# Fitting a nanobody to the strand edge of a DUF397 protein

The surface covered by this nanobody centered on an exposed β-strand edge, with a hydrophobic patch beside it and acidic side chains near one end. It belongs to the target, a DUF397 domain-containing protein from Thermomonosporaceae. All structures here were predicted, and every binding outcome was computed from them rather than measured.

Target sequence: MKNARTAELERDFPAWMVWVSRQGACWGAVRRDPKSNLTPTVIADSEDELRAALAVQPSGGELSR

Starting nanobody: EVQLVESGGGLVQPGGSLRLSCAASGFTFSDYKVSWVRQAPGKGLEWIGRISRDGATAYNPSLESLVTISRDNSKNTLYLQMNSLRAEDTATYYCARSLTGVFILNRLRGSPVWGQGTTVTVSS

A model of the two together, with the target as the first chain:
């Protein structure tokens, strides 16, 4: 499911597509550009955990600089 | 000691259905979230979904219409029901024990506990 919180994460981490389960108990992120050596998927139990995990992932932003 | 063993794979025709099983031993199965993951030949790992301790499920949105995850804690077994199978569903299917917190799907960095996998081939 998509909502305002998933949209905020996608603005902060534009390399990722973010979704939340209907019950809100599962947060997922799938990398939009599936480069072979980068993590393709992160799954977390909360928005805060997902945000923290995405913040430490290599991003397309590093490659774009 | 801690083990996950997948079974139920095989050859299936397009449009067919298949149920995979994952037998758990060496740990208290009912205390853990458990997940299904697959890897198509020559491709990276793809997270399918998970089921929590109380039976609540979450699925990869791209697969949600095709799959159902269930568990039977009395049998220490996780199931994956797949329907309307297509050639792109050809893969090795793994179950994984999810620890609390974040699950980072990266083949080279590993999950804590993996099965050996069961292979599904969808061929006309």
């Amino acid at each position: 499911m998509k909502n305002a919180r998933t949209a905020e994460l996608e603005r902060d981490f534009p390399a990722w597509m973010v979704w939340v389960s209907r019950q809100g108990a599962c947060w997922g992120a799938v990398r939009r550009d599936p480069k072979s050596n980068l993590t393709p998927t992160v799954i977390a139990d909360s928005e805060d955990e997902l945000r923290a995990a995405l913040a430490v992932q290599p991003s397309g932003g590093e490659l774009s600089r | 000691e801690v083990q996950l063993v997948e079974s139920g794979g095989g050859l299936v025709q397009p449009g067919g259905s298949l149920r995979l099983s994952c037998a758990a031993s060496g740990f208290t199965f009912s205390d853990y979230k458990v997940s299904w993951v697959r890897q198509a030949p020559g491709k990276g790992l793809e997270w399918i979904g998970r089921i929590s301790r109380d039976g609540a499920t979450a699925y990869n949105p791209s697969l949600e219409s095709l799959v159902t995850i269930s568990r039977d804690n009395s049998k220490n077994t996780l199931y994956l029901q797949m329907n309307s199978l297509r050639a792109e569903d050809t893969a090795t299917y793994y179950c994984a024990r999810s620890l609390t917190g974040v699950f980072i799907l990266n083949r080279l960095r590993g999950s804590p506990v993996w099965g050996q996998g069961t292979t599904v081939t969808v061929s006309s």

Numbering runs sequentially along each chain, without an antibody scheme. Initially, the binder's CDR3 paired backbone to backbone with target T41 and I43, while its framework covered target W19, C26 and I43. Binder K33 and R50 formed salt bridges with target D45.

Each variant was made from the best design so far, called the template, and compared with it. All substitutions were in the binder.

## 1. T100→S/L105→I

In CDR3, T100 grazed target D45, while L105 lay against target T41 and shared a backbone hydrogen bond with it. Predicted affinity was essentially unchanged, so the starting design remained the template. S100 had no consistent partner, I105 preserved the leucine's contacts, and binder F103 stopped packing against target I43.

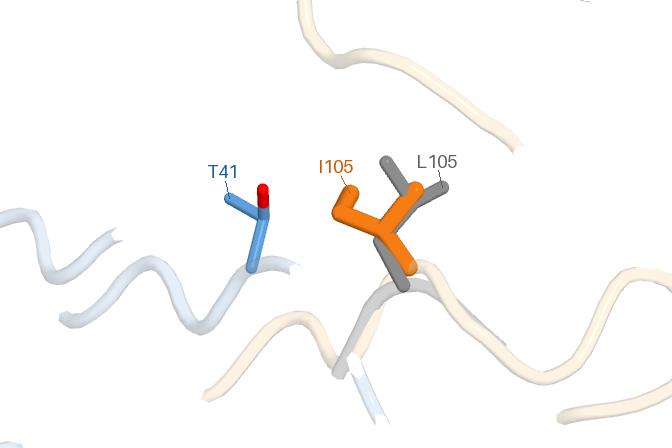
L105→I beside target T41, with the old side chain gray, the new one orange and the target blue. Here and below, any dashes link polar atoms that lie close in one sampled model; some don't hold up in repeat predictions, and the text doesn't count them.

## 2. A56→I/G101→N

A56 in CDR2 brushed target Q23, and G101 in CDR3 sat loosely against target I43, A44, D45 and E49. The pair was expected to enhance affinity and became the template.

I56 still only brushed Q23. N101, however, packed against D45 and E49, hydrogen-bonding to E49 and, backbone to backbone, to D45. These contacts make N101 the likelier contributor, though neither substitution was tested alone.

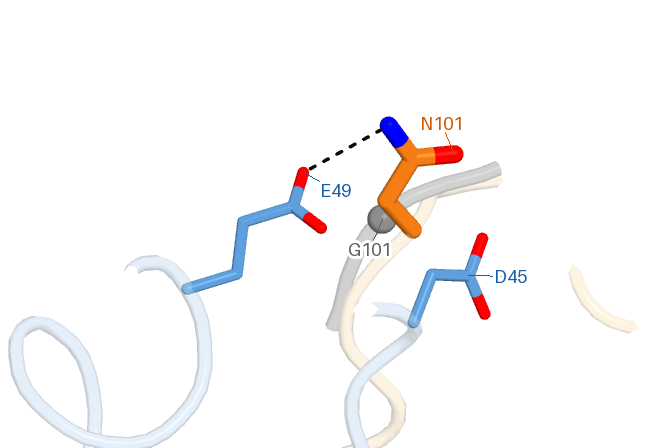
G101→N with target D45 and E49.

## 3. R50→S/L105→F

Besides its salt bridge to target D45, R50 in CDR2 rested on target C26 and hydrogen-bonded to the backbone of target A25. L105 paired with target T41. Predicted affinity fell sharply, and the variant was dropped. The nanobody could not be placed reliably, so the cause could be the missing arginine, the bulky ring or both.

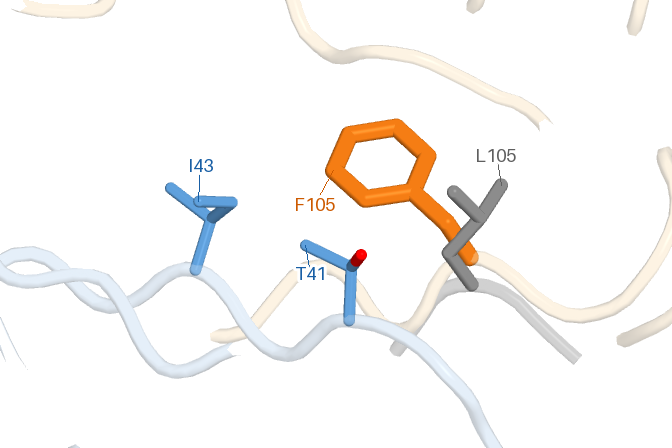
L105→F with target T41 and I43.

## 4. K33→Y

K33 in CDR1 offered a positive charge to target D45. Tyrosine was expected to reduce affinity greatly, and lysine stayed. No dependable binding geometry emerged, but a neutral ring cannot form a salt bridge and may also have been hard to accommodate.

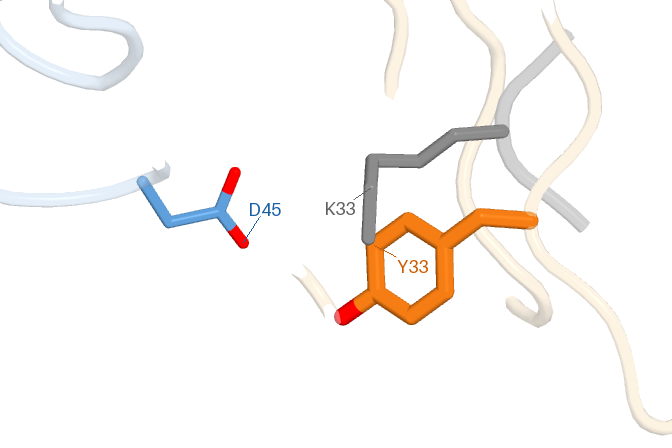
K33→Y near target D45.

## 5. F103→I

F103 in CDR3 met target I43 through both packing and a backbone hydrogen bond. Isoleucine lowered the modelled affinity and was not kept. The backbone bond survived without the packing, suggesting that a branched side chain fits here less well than a flat phenyl ring.

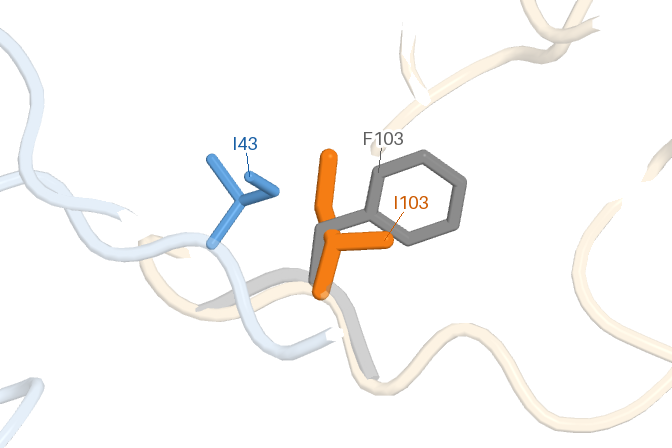
F103→I beside target I43.

## 6. N101→H

N101 lay against target D45 and E49, hydrogen-bonding to both. With histidine, affinity was expected to hold steady, and the template did not change. H101 retained the packing and backbone bond while trading the hydrogen bond to E49 for one to D45, apparently an even exchange.

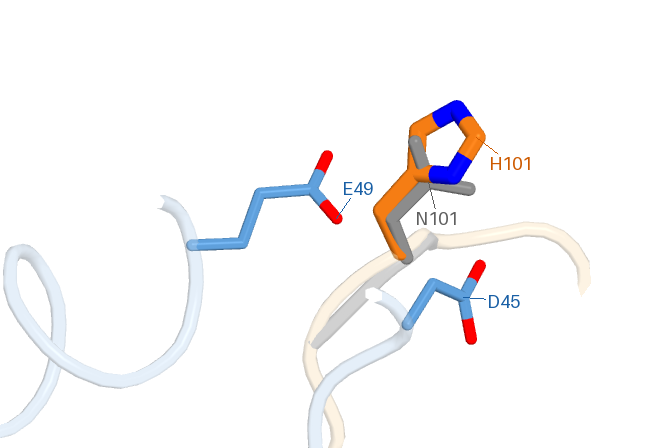
N101→H with target D45 and E49.

## 7. N101→K/L105→I

These substitutions altered the asparagine facing target D45 and E49 and the leucine on target T41. Computed affinity stayed about level, so neither was adopted.

K101 formed a salt bridge with E49, binder V102 settled against that same glutamate, and both substituted positions kept their backbone bonds and packing. The new charge pair may have added little because exposed salt bridges compete with water.

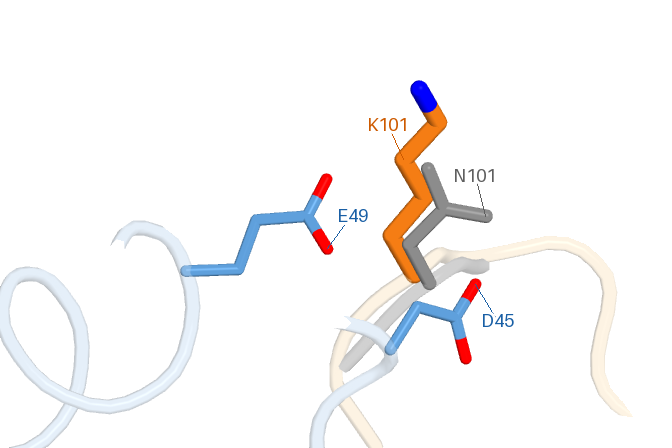
N101→K with target D45 and E49.

## 8. R50→M/N106→Y

R50 engaged target A25, C26 and D45, whereas N106 in CDR3 only skimmed target T39. The combination was expected to reduce affinity and was set aside. Y106 gained packing against target T39 and P40, but M50 retained only the C26 contact. Losing arginine's polar bonds probably outweighed anything tyrosine supplied.

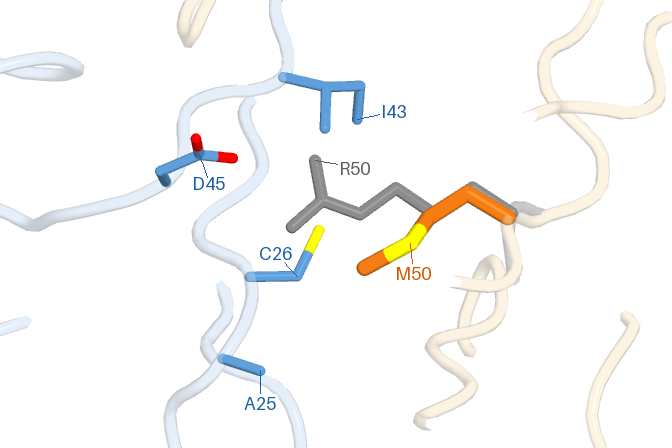
R50→M among target A25, C26, I43 and D45.

## 9. R50→K/N101→D

Both original residues touched target D45, with R50 also reaching target A25 and C26, and N101 target E49. A large loss of affinity was predicted, leaving the template in place.

The modelled complex was too uncertain to read contacts from. Aspartate may have been repelled by the acidic patch, and lysine, though positive, lacks arginine's broad hydrogen-bonding group. This variant cannot separate those effects.

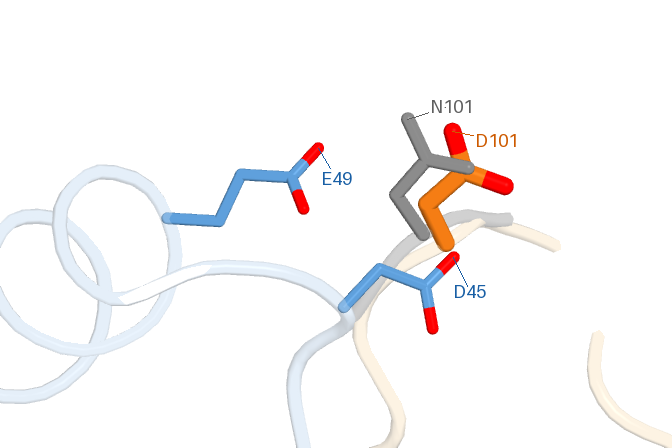
N101→D with target D45 and E49.

## 10. K33→L

Leucine replaced the lysine that paired with target D45. This was expected to reduce affinity, and it was not carried forward. L33 found no lasting contact with the target. Together with the tyrosine result, this points to charge as K33's main contribution.

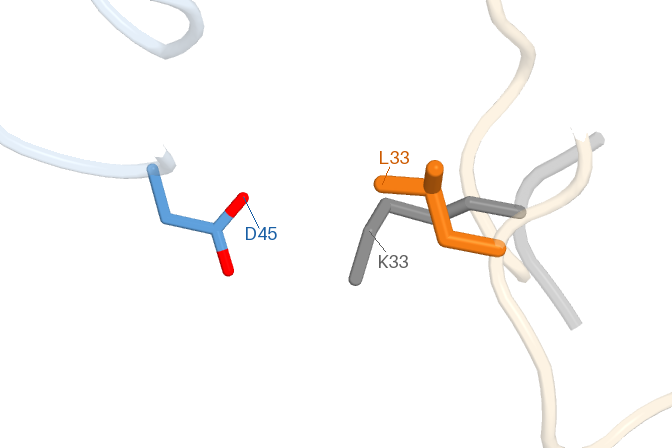
K33→L near target D45.

## 11. N101→H/V102→E

N101 bonded to target D45 and E49, while its CDR3 neighbor V102 lightly touched target V42, I43, A44, E49 and A53. Modelled affinity dropped steeply, and the variant was discarded.

No reliable bound arrangement was found. Since H101 alone had been tolerated, the glutamate is the likely cause, plausibly because it brought negative charge close to target E49.

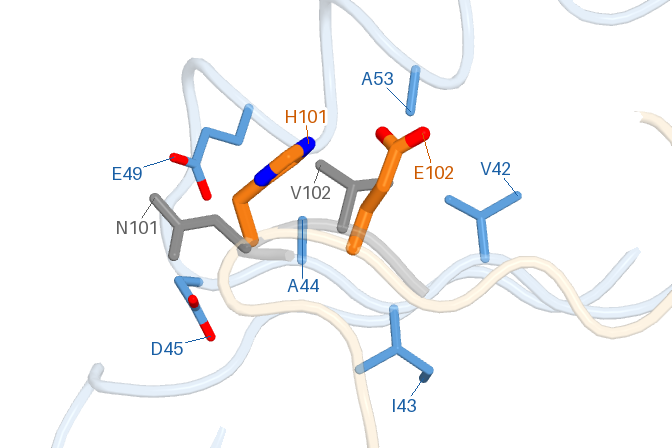
N101→H/V102→E with target V42, I43, A44, D45, E49 and A53.

## 12. N106→S

N106 made only glancing contact with target T39. Serine was expected to leave affinity much the same, so asparagine remained. S106 touched T39 just as lightly, consistent with a peripheral position that accepts either small polar residue.

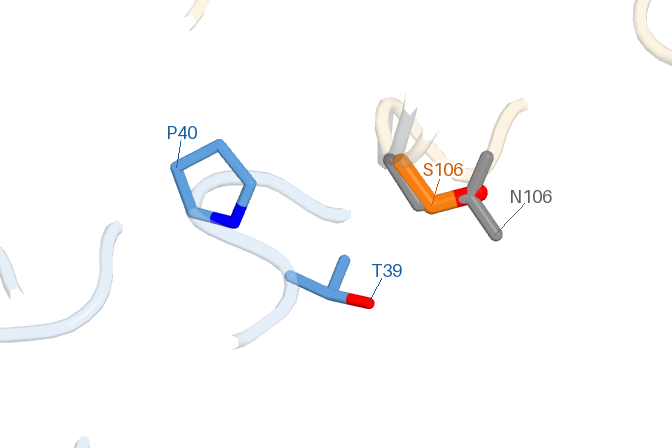
N106→S near target T39 and P40.

## 13. V102→R

V102 sat loosely between the target's strand and the helix bearing its E49 and A53. Arginine weakened predicted binding and was passed over. R102 made only faint contacts, now including target A52, and formed no salt bridge with E49. Given the glutamate result too, this site seems to prefer a compact, uncharged residue.

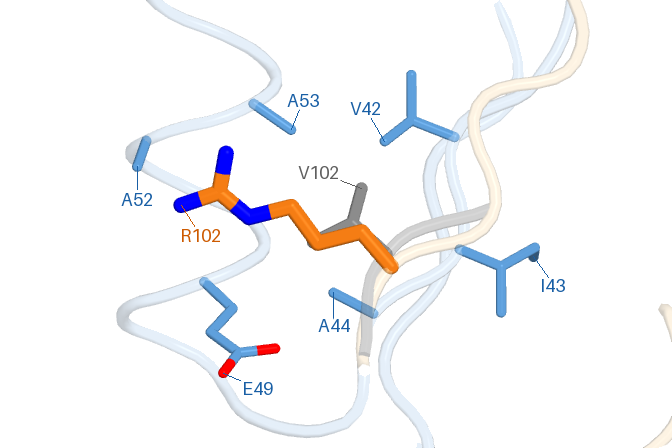
V102→R with target V42, I43, A44, E49, A52 and A53.

## 14. F103→Y

This substitution added a hydroxyl to F103, which leaned on target I43 and bonded to its backbone. The expected effect was reduced affinity, so phenylalanine was retained. Y103 kept both interactions, and the contacts do not explain the loss.

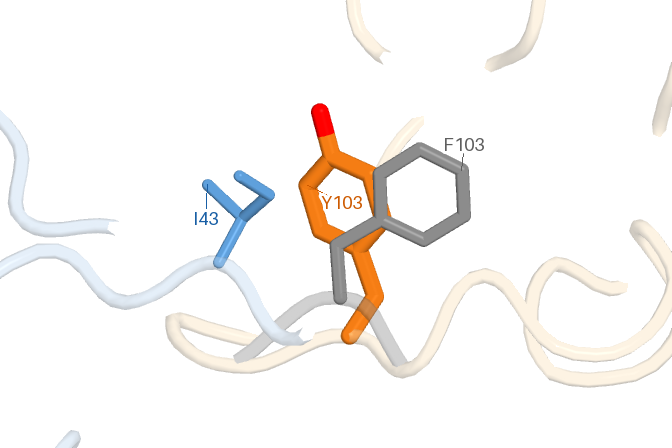
F103→Y beside target I43.

## 15. R50→F

Phenylalanine took the place of the arginine linking target A25, C26 and D45. Affinity was predicted to decline, and the template stood. Like methionine, F50 packed against C26 but lost the hydrogen bond and salt bridge. Made alone, this substitution was the clearest sign that hydrophobic contact cannot replace arginine's polar bonds.

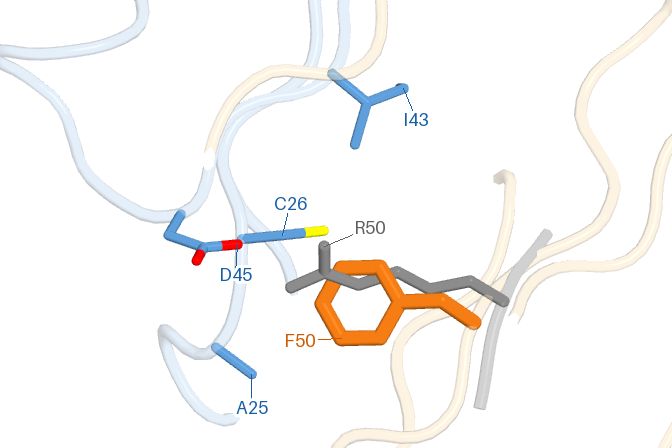
R50→F among target A25, C26, I43 and D45.

## 16. L105→V

L105 rested against target T41, with their backbones hydrogen-bonded. The smaller valine was expected to enhance affinity, and this variant became the template.

V105 made the same contacts, which leaves the gain unexplained. Valine's preference for β-strands might help, but isoleucine shares it and brought no gain in either paired variant, so smaller size may matter too.

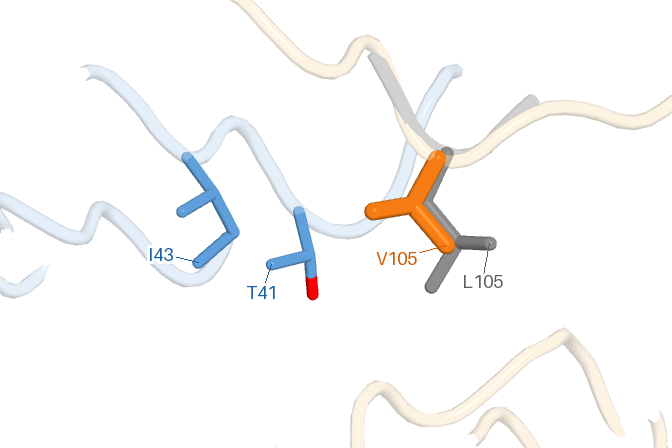
L105→V with target T41 and I43.

## 17. P112→A

P112, late in CDR3, had no persistent contact with the target. Alanine raised the predicted affinity and was taken into the template. A112 made no steady contact either, and elsewhere a salt bridge between binder E64 and target R22 disappeared. The contacts do not account for the improvement, although removing proline's constraint may have let the loop settle more favorably.

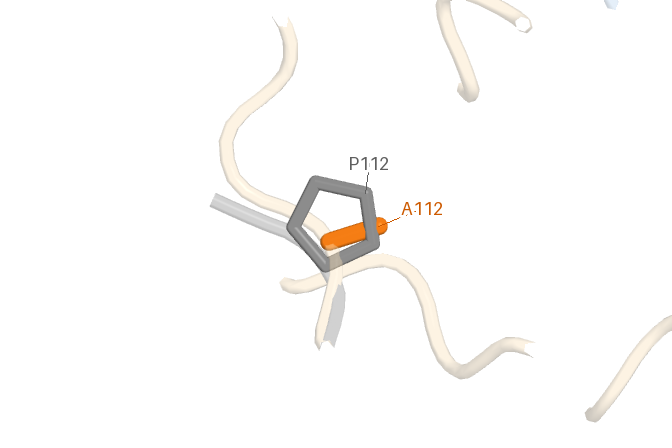
P112→A, with no target residue near enough to be drawn.

## The final design and what this target wants

The best design carried A56→I/G101→N/L105→V/P112→A. Its interface was modelled with confidence, and it was expected to have much higher affinity than the starting nanobody.

Final nanobody: EVQLVESGGGLVQPGGSLRLSCAASGFTFSDYKVSWVRQAPGKGLEWIGRISRDGITAYNPSLESLVTISRDNSKNTLYLQMNSLRAEDTATYYCARSLTNVFIVNRLRGSAVWGQGTTVTVSS

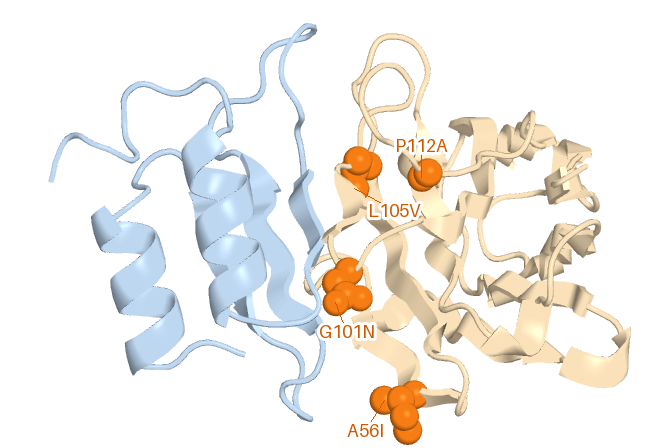
The final complex, with the target pale blue, the binder pale orange and the substituted side chains as orange spheres.

The predictions favor a CDR3 that runs along the target's strand edge, with binder positions 101, 103 and 105 bonding to the backbones of target D45, I43 and T41. Asparagine suited 101, with histidine or lysine apparently comparable. Phenylalanine did best at 103, although its packing on I43 was absent from the final model, and compact valine did best at 105. Alongside them, binder I104 lay against target T39 and V42, and binder N106 hydrogen-bonded to T39.

The predictions also favor lysine at 33 and arginine at 50 to meet target D45, and alanine over proline at 112. Binder W47, A58 and P61 covered the hydrophobic patch around target W19 and C26, but were never varied. The changes to avoid, on this computed evidence, are removing either positive charge, placing a long charged residue at 102, and probably adding acidic side chains near target D45 and E49.